A helix-borne glutamate, its charge set beside a patch of nonpolar side chains, was the most distinctive residue of the site studied here. The target was a DUF2116 family Zn-ribbon domain-containing protein from Bacteroidota, possibly one domain of it, and the binder was a nanobody. All structures and outcomes were computed, not measured, and may be mistaken.

Target sequence: MILKTNDMIHEDCMQCGARLLGRSDKKFCDDGCRNSYHNKRNSNASRVARPVHRNLRLNYTVLSEMIDSGHDQAVLEELTLYGFTEEYHTSSYVNDEGNLVKNVYDVQYRIVKKGRIQFRRISGKRKD

Starting nanobody sequence: EVQLVESGGGLVQAGGSLRLSCVASGITVSYSNLAWYRQPPGNERDWVATIYLFGTKLADSVKGRFTVSRDNAKNTLYLQMNSLEPEDTATYYCWDEIDGIWGQGTLVTVSS

This is the structural model for those sequences.
């Protein structure tokens, strides 16, 4: 589906929240304005997706804070105390050694023996 | 539906203290990074403090005077503000980093 907003609203908005400066419920147009965009922001798909998106972001945040603190592994049970749930990831693959590797955005992780999890940032190499 | 509600603002004299509260619903505060921002009258919103999963950080302008904490049993984030100065006058907002949700704000006025 394509939204053709460029021509009709060169200087005015349309309906879609994102574009309003903020949001939403304020109103639709203004500032201006839309949503209609279906105004349907309360569709079933949206309700289903929201918890998934939060869990993905939380997993990413948990692993990122561990990496930023200088860690590349942890006891999985400890991460679950912060809400980490290993099933939420954006992709996975089996590497050349036969191990399942998962990614949540640009952080890669793998569950290893004895309940440990290893992780690293895929493109987080240091430039200094 | 995530909702953050701030309270505890008011008028206080310079040198005084206030404790702001941000009560959350729809999320668990221990499963989030939460922050305080403030918007002085006529100015942009400035970062004040963040409580992360594993630590806290405060803006240099408030270090030593403000403390951020949370109470998991009450699902509430706090900002303890001591040694208040007129420059601390602002509307203070709570923010959830994971979902990007803002509270409605609570006004703090510090008079000289």
């Amino acid at each position: 589906m394509i939204l053709k907003t460029n021509d009709m609203i060169h200087e005015d908005c349309m309906q879609c929240g994102a574009r309003l400066l903020g949001r939403s419920d304020k109103k639709f147009c203004d500032d201006g304005c839309r949503n209609s965009y279906h105004n349907k922001r309360n569709s079933n798909a949206s309700r289903v997706a929201r918890p998934v998106h939060r869990n993905l972001r939380l997993n990413y945040t948990v692993l990122s804070e561990m990496i930023d603190s200088g860690h590349d592994q942890a006891v999985l049970e400890e991460l679950t105390l912060y809400g980490f749930t290993e099933e939420y990831h954006t992709s996975s693959y089996v590497n050349d050694e036969g191990n399942l590797v998962k990614n949540v955005y640009d952080v890669q992780y793998r569950i290893v023996k004895k309940g440990r999890i290893q992780f690293r940032r895929i493109s987080g190499k240091r430039k200094d | 539906e995530v909702q953050l509600v701030e309270s505890g603002g008011g008028l206080v004299q310079a040198g005084g203290s206030l404790r702001l509260s941000c009560v959350a619903s729809g999320i668990t505060v221990s499963y989030s990074n939460l922050a305080w921002y403030r918007q002085p009258p006529g100015n942009e919103r400035d970062w004040v403090a963040t409580i992360y999963l594993f630590g806290t950080k405060l803006a240099d302008s408030v270090k030593g005077r403000f403390t951020v904490s949370r109470d998991n049993a009450k699902n509430t984030l706090y900002l303890q503000m001591n040694s208040l100065e007129p420059e601390d006058t602002a509307t203070y907002y709570c923010w959830d980093e994971i979902d990007g949700i803002w509270g409605q704000g609570t006004l703090v006025t510090v008079s000289s």

Residues are numbered sequentially along each chain, not by an antibody scheme. In the starting model, that glutamate, target Glu65, was contacted by binder Asn33 of CDR1 and by Tyr52, Leu53 and Phe54 of CDR2. Binder Tyr31 of CDR1 lay against target Leu58, Tyr82 and Gly83. In CDR3, Asp96, Ile98 and Asp99 met a helical stretch bearing target Arg54, Arg57 and Thr61. Every substitution was made in the binder, on the best design so far, termed the reference.

The first trial changed Leu53 to Phe, and predicted binding was much stronger. The leucine had touched target Val62 and Glu65; the ring kept these and the backbone hydrogen bond to Glu65, and also reached Thr61 and Tyr82. Binder Phe54 gained contact with Val62, while Ile27 and Asp96 lost their interactions with Arg54. Fuller coverage of the nonpolar patch probably outweighed those losses. This design became the reference.

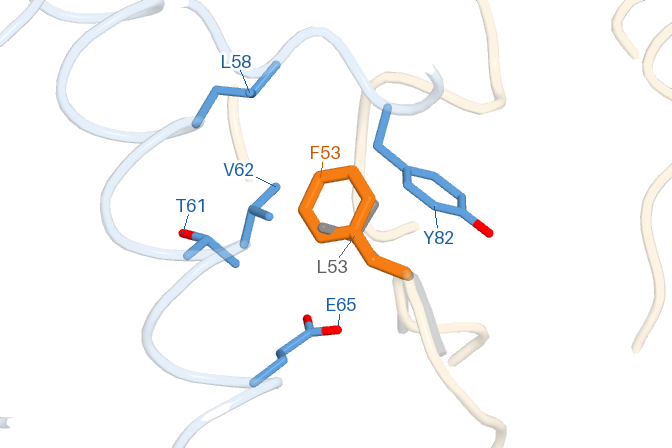
Leu53 to Phe near target Thr61, Val62, Glu65 and Tyr82, with the old side chain gray, the new one orange and target residues blue. These views use one predicted model apiece and draw its polar contacts as dashes; only those that persist from model to model count as bonds in the text.

Changing Phe54 to His was expected to hurt. The phenylalanine had rested on target Val62, Glu65, Met66 and Tyr82, with a backbone hydrogen bond to Glu65. Histidine retained only Tyr82, to which it also hydrogen-bonded, although binder Ile27 regained Arg54. A smaller, polar ring seemed a poor match for this hydrophobic surface.

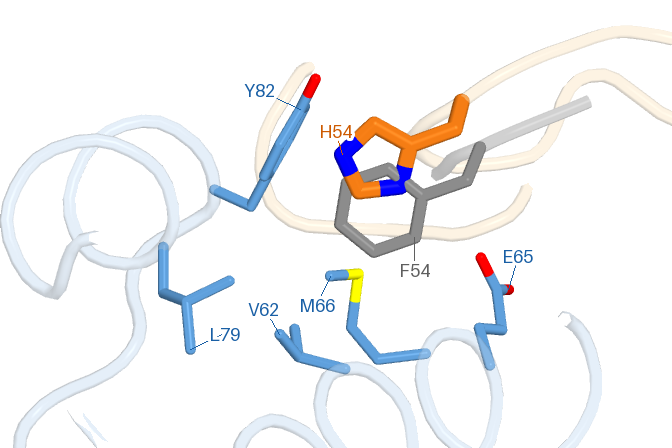
Phe54 to His beside target Val62, Glu65, Met66 and Tyr82.

Tyr52 to Gly, combined with Phe53 to Leu, ranked far lower, and no reliable binding mode emerged. The pair removed the side chain lying on target Glu65 and shrank the one spanning Thr61 to Tyr82. Glycine may also have loosened CDR2, but its own share was not isolated.

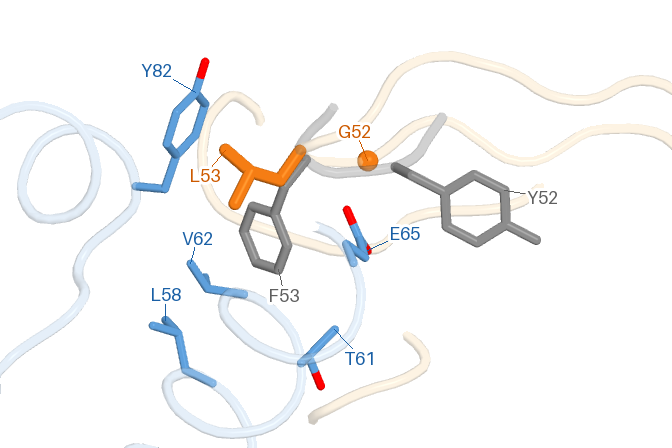
Tyr52 to Gly and Phe53 to Leu, overlaid on the earlier pose near target Val62, Glu65 and Tyr82.

With Tyr31 to Thr and Ile98 to Lys, predicted binding was much weaker. The nanobody docked differently: Thr31 made a backbone hydrogen bond to target Gln118 in place of the tyrosine's contacts with Arg54, Tyr82 and Gly83, and Lys98 found no consistent partner. Isoleucine had lain against Arg54, Arg57 and Thr61, where a positive charge might be repelled, though either substitution could have been responsible.

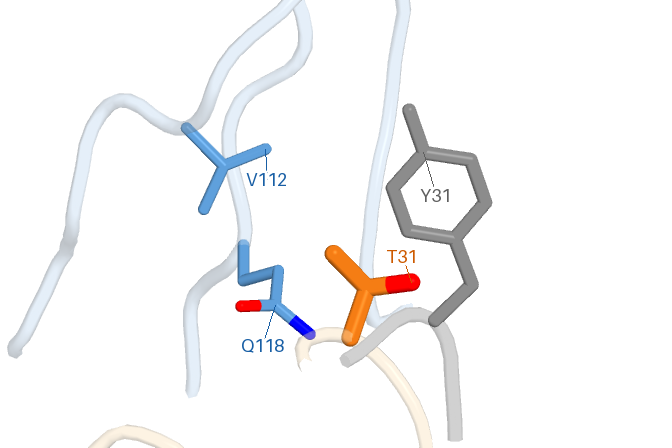
Tyr31 to Thr near target Val112 and Gln118, with the old binder superposed on the new pose.

The trial pairing Phe54 to Tyr with Ile98 to Val was predicted to be strongly deleterious. The complex could not be modelled with confidence. One change brought a hydroxyl to the nonpolar surface around target Val62 and Met66, and the other shortened the side chain against the arginines; their effects could not be separated.

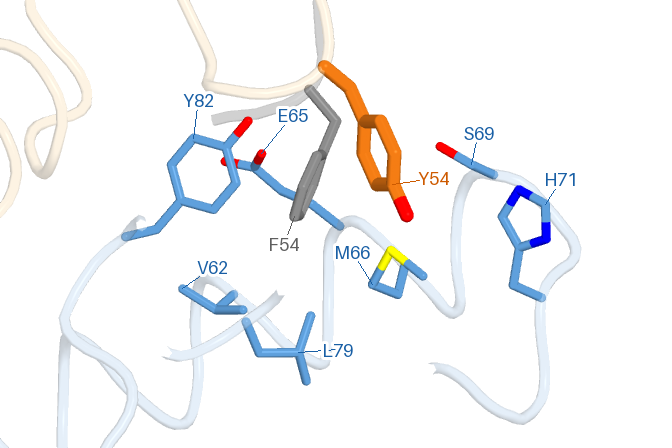
Phe54 to Tyr, placed on the earlier pose near target Val62, Met66 and Tyr82.

Phe53 to Tyr also ranked far below the reference, leaving the binder's position uncertain. Since only a hydroxyl was added, the space among target Thr61, Val62 and Tyr82 probably lacked either room or a partner for it.

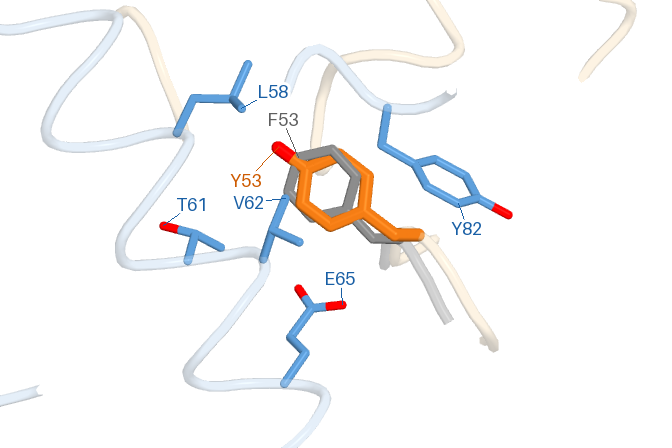
Phe53 to Tyr, overlaid on the earlier pose among target Leu58, Thr61, Val62 and Tyr82.

Replacing Ser30 with Phe in CDR1 was expected to hurt considerably. Serine had only grazed target Leu81 and Tyr82, and the variant yielded no dependable pose. A bulky ring may have crowded this edge of the site or disturbed the loop.

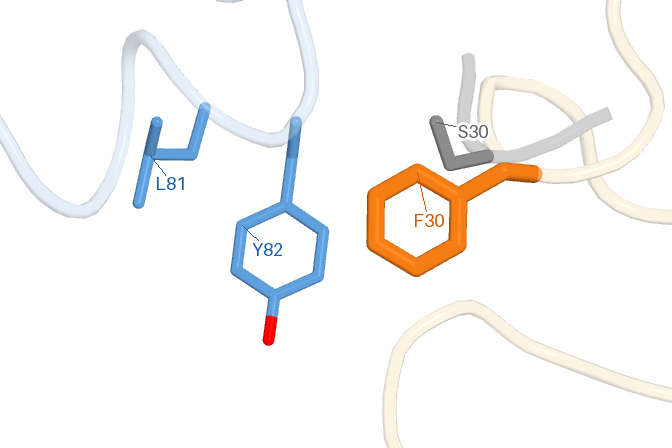
Ser30 to Phe beside target Leu81 and Tyr82.

Phe54 to Trp together with Asp99 to Thr gave much weaker predicted binding, with no well-defined complex. Tryptophan may have been too large for the spot beside target Val62 and Met66, while threonine could not keep the aspartate's salt bridge to Arg54. Either might account for the result.

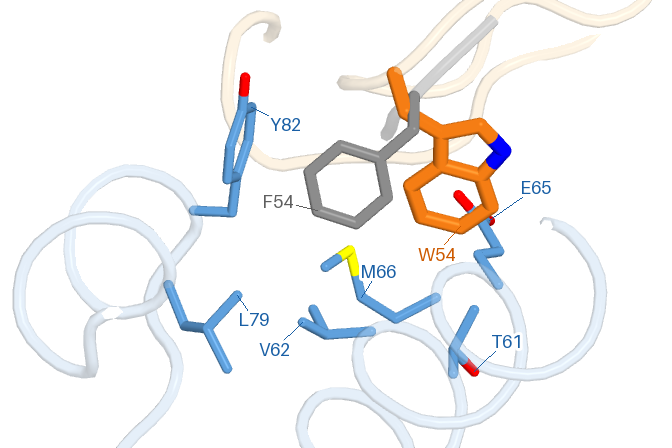
Phe54 to Trp, set on the earlier pose near target Val62, Glu65, Met66 and Tyr82.

For Phe54 to Lys, the prediction was strongly deleterious. Although lysine could in principle pair with target Glu65, no convincing docking resulted. As with histidine, the likely cost was losing a hydrophobic ring against Val62, Met66 and Tyr82.

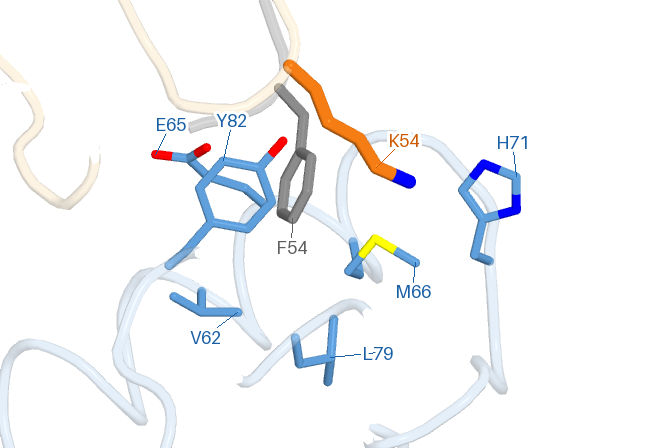
Phe54 to Lys, superposed on the earlier pose near target Glu65, Met66 and Tyr82.

Glu97 to Asp in CDR3 was predicted to be neutral. Both residues merely brushed target Arg57, so shortening the side chain while keeping its charge altered little. The reference retained Glu97.

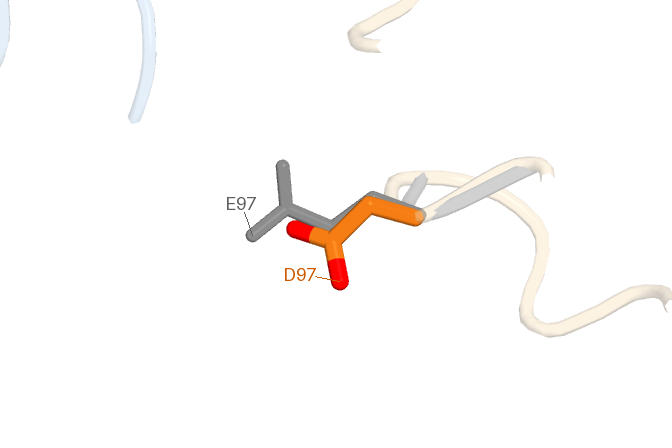
Glu97 to Asp, with no target residue near enough to be drawn.

When Phe53 was changed to Ile, the design ranked far lower and had no trustworthy pose. Isoleucine is nonpolar but short and branched near the backbone, and presumably could not cover target Thr61, Val62 and Tyr82 as the flat ring had.

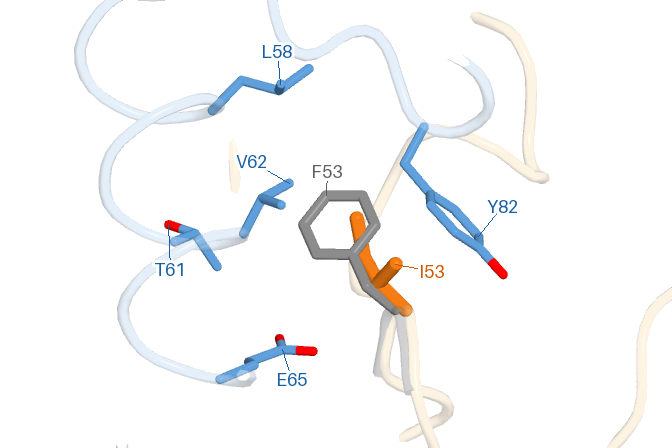
Phe53 to Ile, laid on the earlier pose near target Thr61, Val62, Glu65 and Tyr82.

Ile98 to Gln made predicted binding much weaker, and the model settled on no clear arrangement. Isoleucine had packed against target Arg54, Arg57 and Thr61. Arginine has a hydrocarbon stem beneath its charged tip, and the result suggested that this surface suited a nonpolar partner better than an amide.

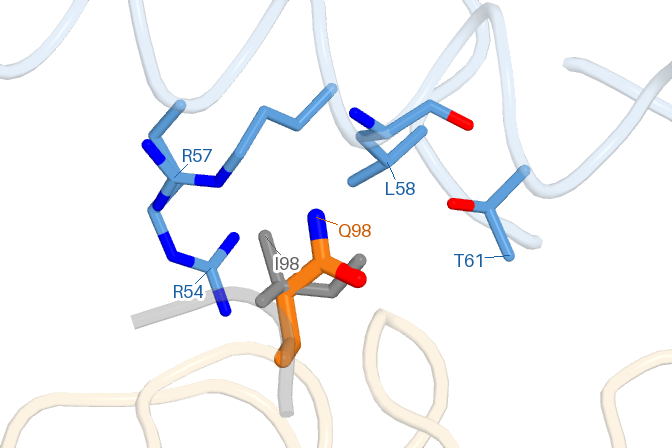
Ile98 to Gln among target Arg54, Arg57, Leu58 and Thr61.

Tyr31 to Met left the ranking essentially unchanged. Methionine preserved the backbone hydrogen bond to target Arg54 and the packing on Tyr82 and Gly83, so an aromatic ring appeared dispensable here. The substitution was not retained.

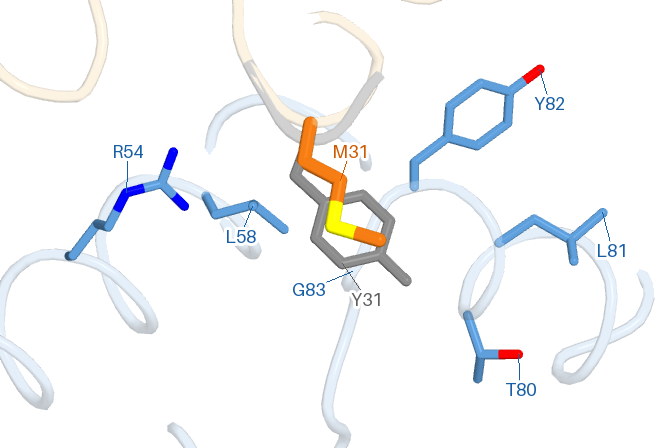
Tyr31 to Met near target Arg54, Tyr82 and Gly83.

Tyr31 to His was expected to help. Histidine kept the same contacts with target Arg54, Tyr82 and Gly83 and added a hydrogen bond to the backbone of Leu81. Neither tyrosine nor methionine had made this bond, which plausibly explained the gain. His31 joined Phe53 in the reference.

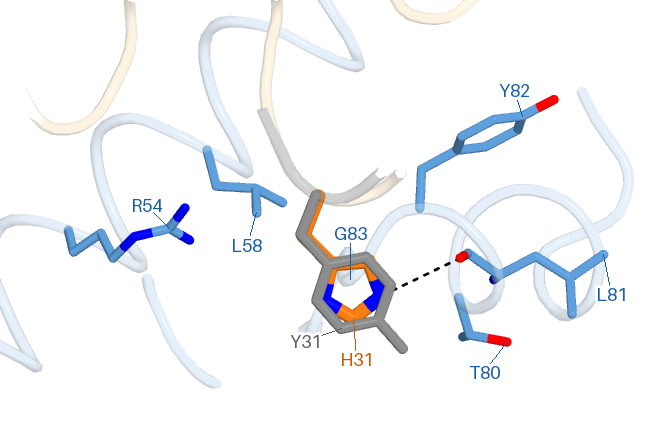
Tyr31 to His near target Arg54, Leu81, Tyr82 and Gly83.

Returning Phe53 to Leu in this background weakened predicted binding. Leucine touched the same target residues, Thr61, Val62, Glu65 and Tyr82, but binder Phe54 lost Val62, while Glu97 gained a backbone hydrogen bond to Arg57. The ring at position 53 may therefore both fill the patch better and help seat its neighbor.

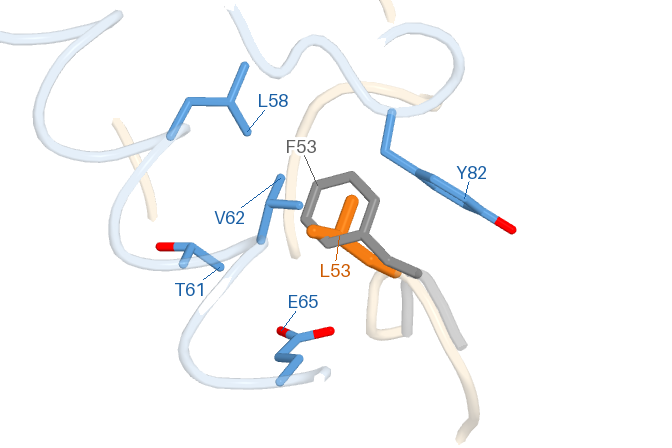
Phe53 to Leu near target Thr61, Val62, Glu65 and Tyr82.

Asn33 to Val with Ile98 to Leu was predicted to be beneficial. Valine gave up the asparagine's hydrogen bond to target Glu65 and only skimmed that residue and Thr61. Leu98 lay on Arg54, Arg57 and Leu58, lacking the Thr61 contact and the backbone hydrogen bond to Arg57 that isoleucine had by then. Binder Phe53 newly reached Leu58. Better nonpolar packing may have offset the lost bonds, but neither substitution could be credited alone. Both were carried into the reference.

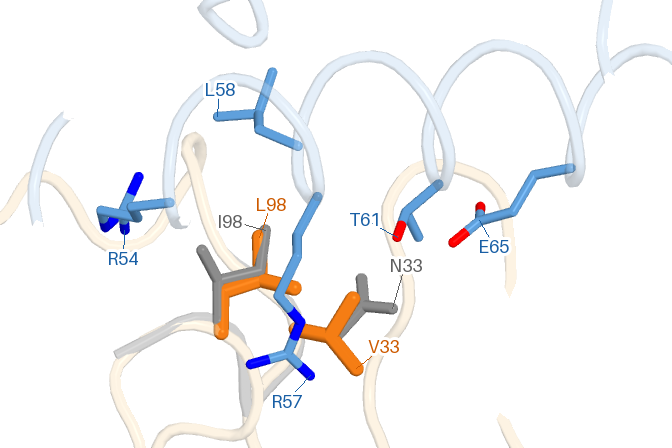
Asn33 to Val and Ile98 to Leu near target Arg54, Arg57, Leu58 and Glu65, with the old binder superposed on the new pose.

Ser32 to Val in CDR1 ranked far lower. Both side chains made only marginal contact with target Arg54, and binder Phe53 lost its contact with Leu58. These small differences did not explain so large a drop.

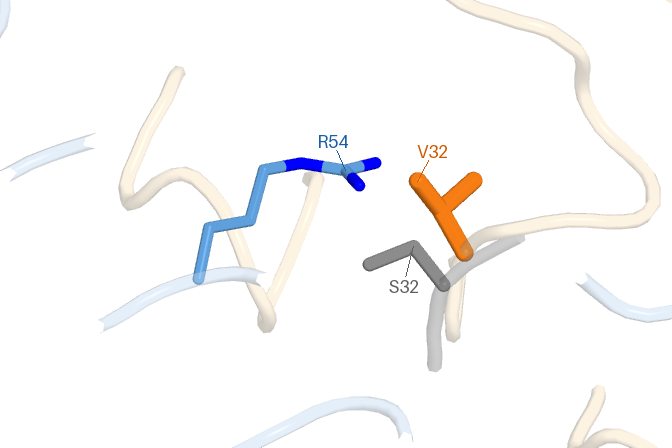
Ser32 to Val beside target Arg54.

Combining Phe53 to Met with Leu98 to Phe was expected to hurt substantially. Methionine held target Thr61, Val62 and Glu65 but lost Leu58 and Tyr82. Phe98 added Thr61 to the leucine's contacts, binder His31 reached Leu58, and Glu97 formed a salt bridge with Arg57. Losing the ring at position 53 was a plausible cause, given earlier trials, although Phe98 may have contributed.

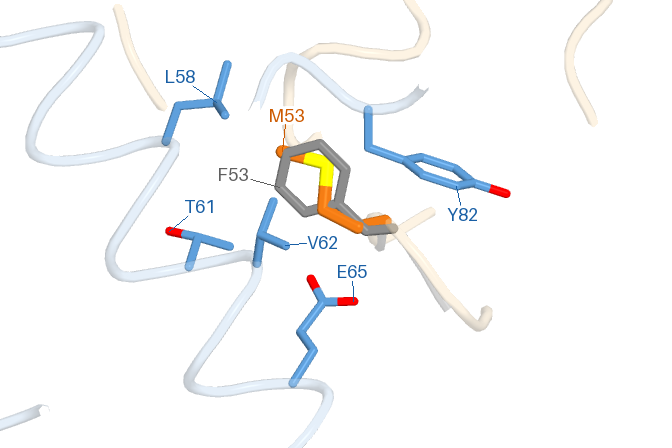
Phe53 to Met near target Leu58, Thr61, Val62 and Tyr82.

Predicted binding was much weaker with Ser32 to Arg and Leu98 to Pro, and no credible complex was obtained. Arginine brought bulk and like charge near target Arg54, while proline constrained CDR3 and removed the leucine that had lain on Arg54, Arg57 and Leu58. Their contributions remained unresolved.

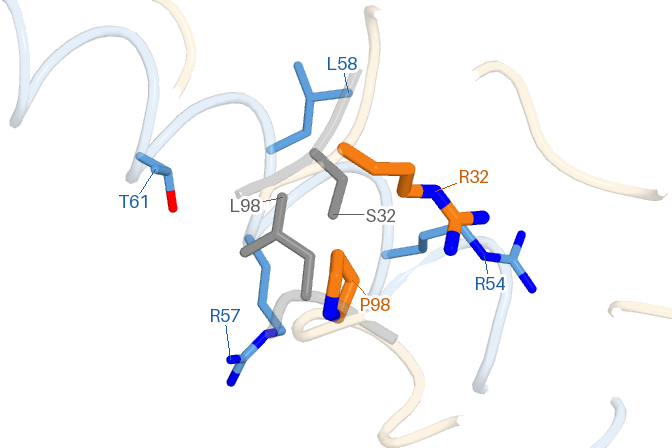
Ser32 to Arg and Leu98 to Pro near target Arg54, Arg57, Leu58 and Thr61.

The best design overall carried Tyr31 to His, Asn33 to Val, Leu53 to Phe and Ile98 to Leu. It ranked far higher than the starting nanobody, and its interface was predicted with moderate confidence.

Final nanobody sequence: EVQLVESGGGLVQAGGSLRLSCVASGITVSHSVLAWYRQPPGNERDWVATIYFFGTKLADSVKGRFTVSRDNAKNTLYLQMNSLEPEDTATYYCWDELDGIWGQGTLVTVSS

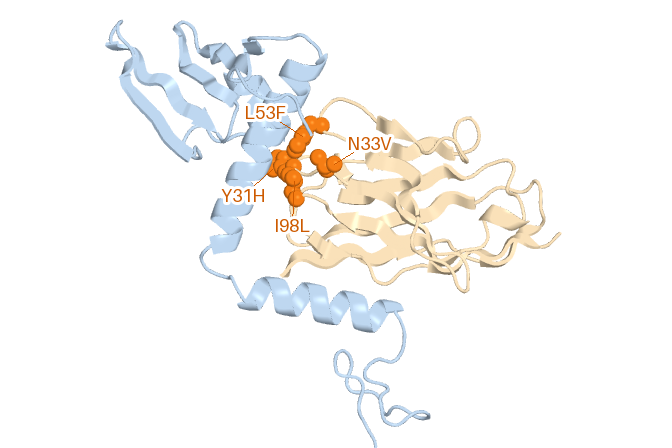
The final complex, with the target pale blue, the binder pale orange and side chains differing from the start as orange spheres.

The predictions favored phenylalanines at binder positions 53 and 54, together covering target Leu58, Thr61, Val62, Met66 and Tyr82 while their backbones hydrogen-bonded to Glu65. At position 31 they favored histidine, which reached the target backbone at Leu81, and at position 98 an aliphatic side chain, leucine alongside Val33, against Arg54, Arg57 and Leu58. Tyr52 on Glu65 and the Asp99 salt bridge to Arg54 persisted, but neither was tested alone; position 97 accepted either acidic residue. The predictions disfavored aliphatic side chains or an added hydroxyl at 53, polar or charged residues at 54, a polar amide at 98, and larger hydrophobic replacements for the serines at 30 and 32.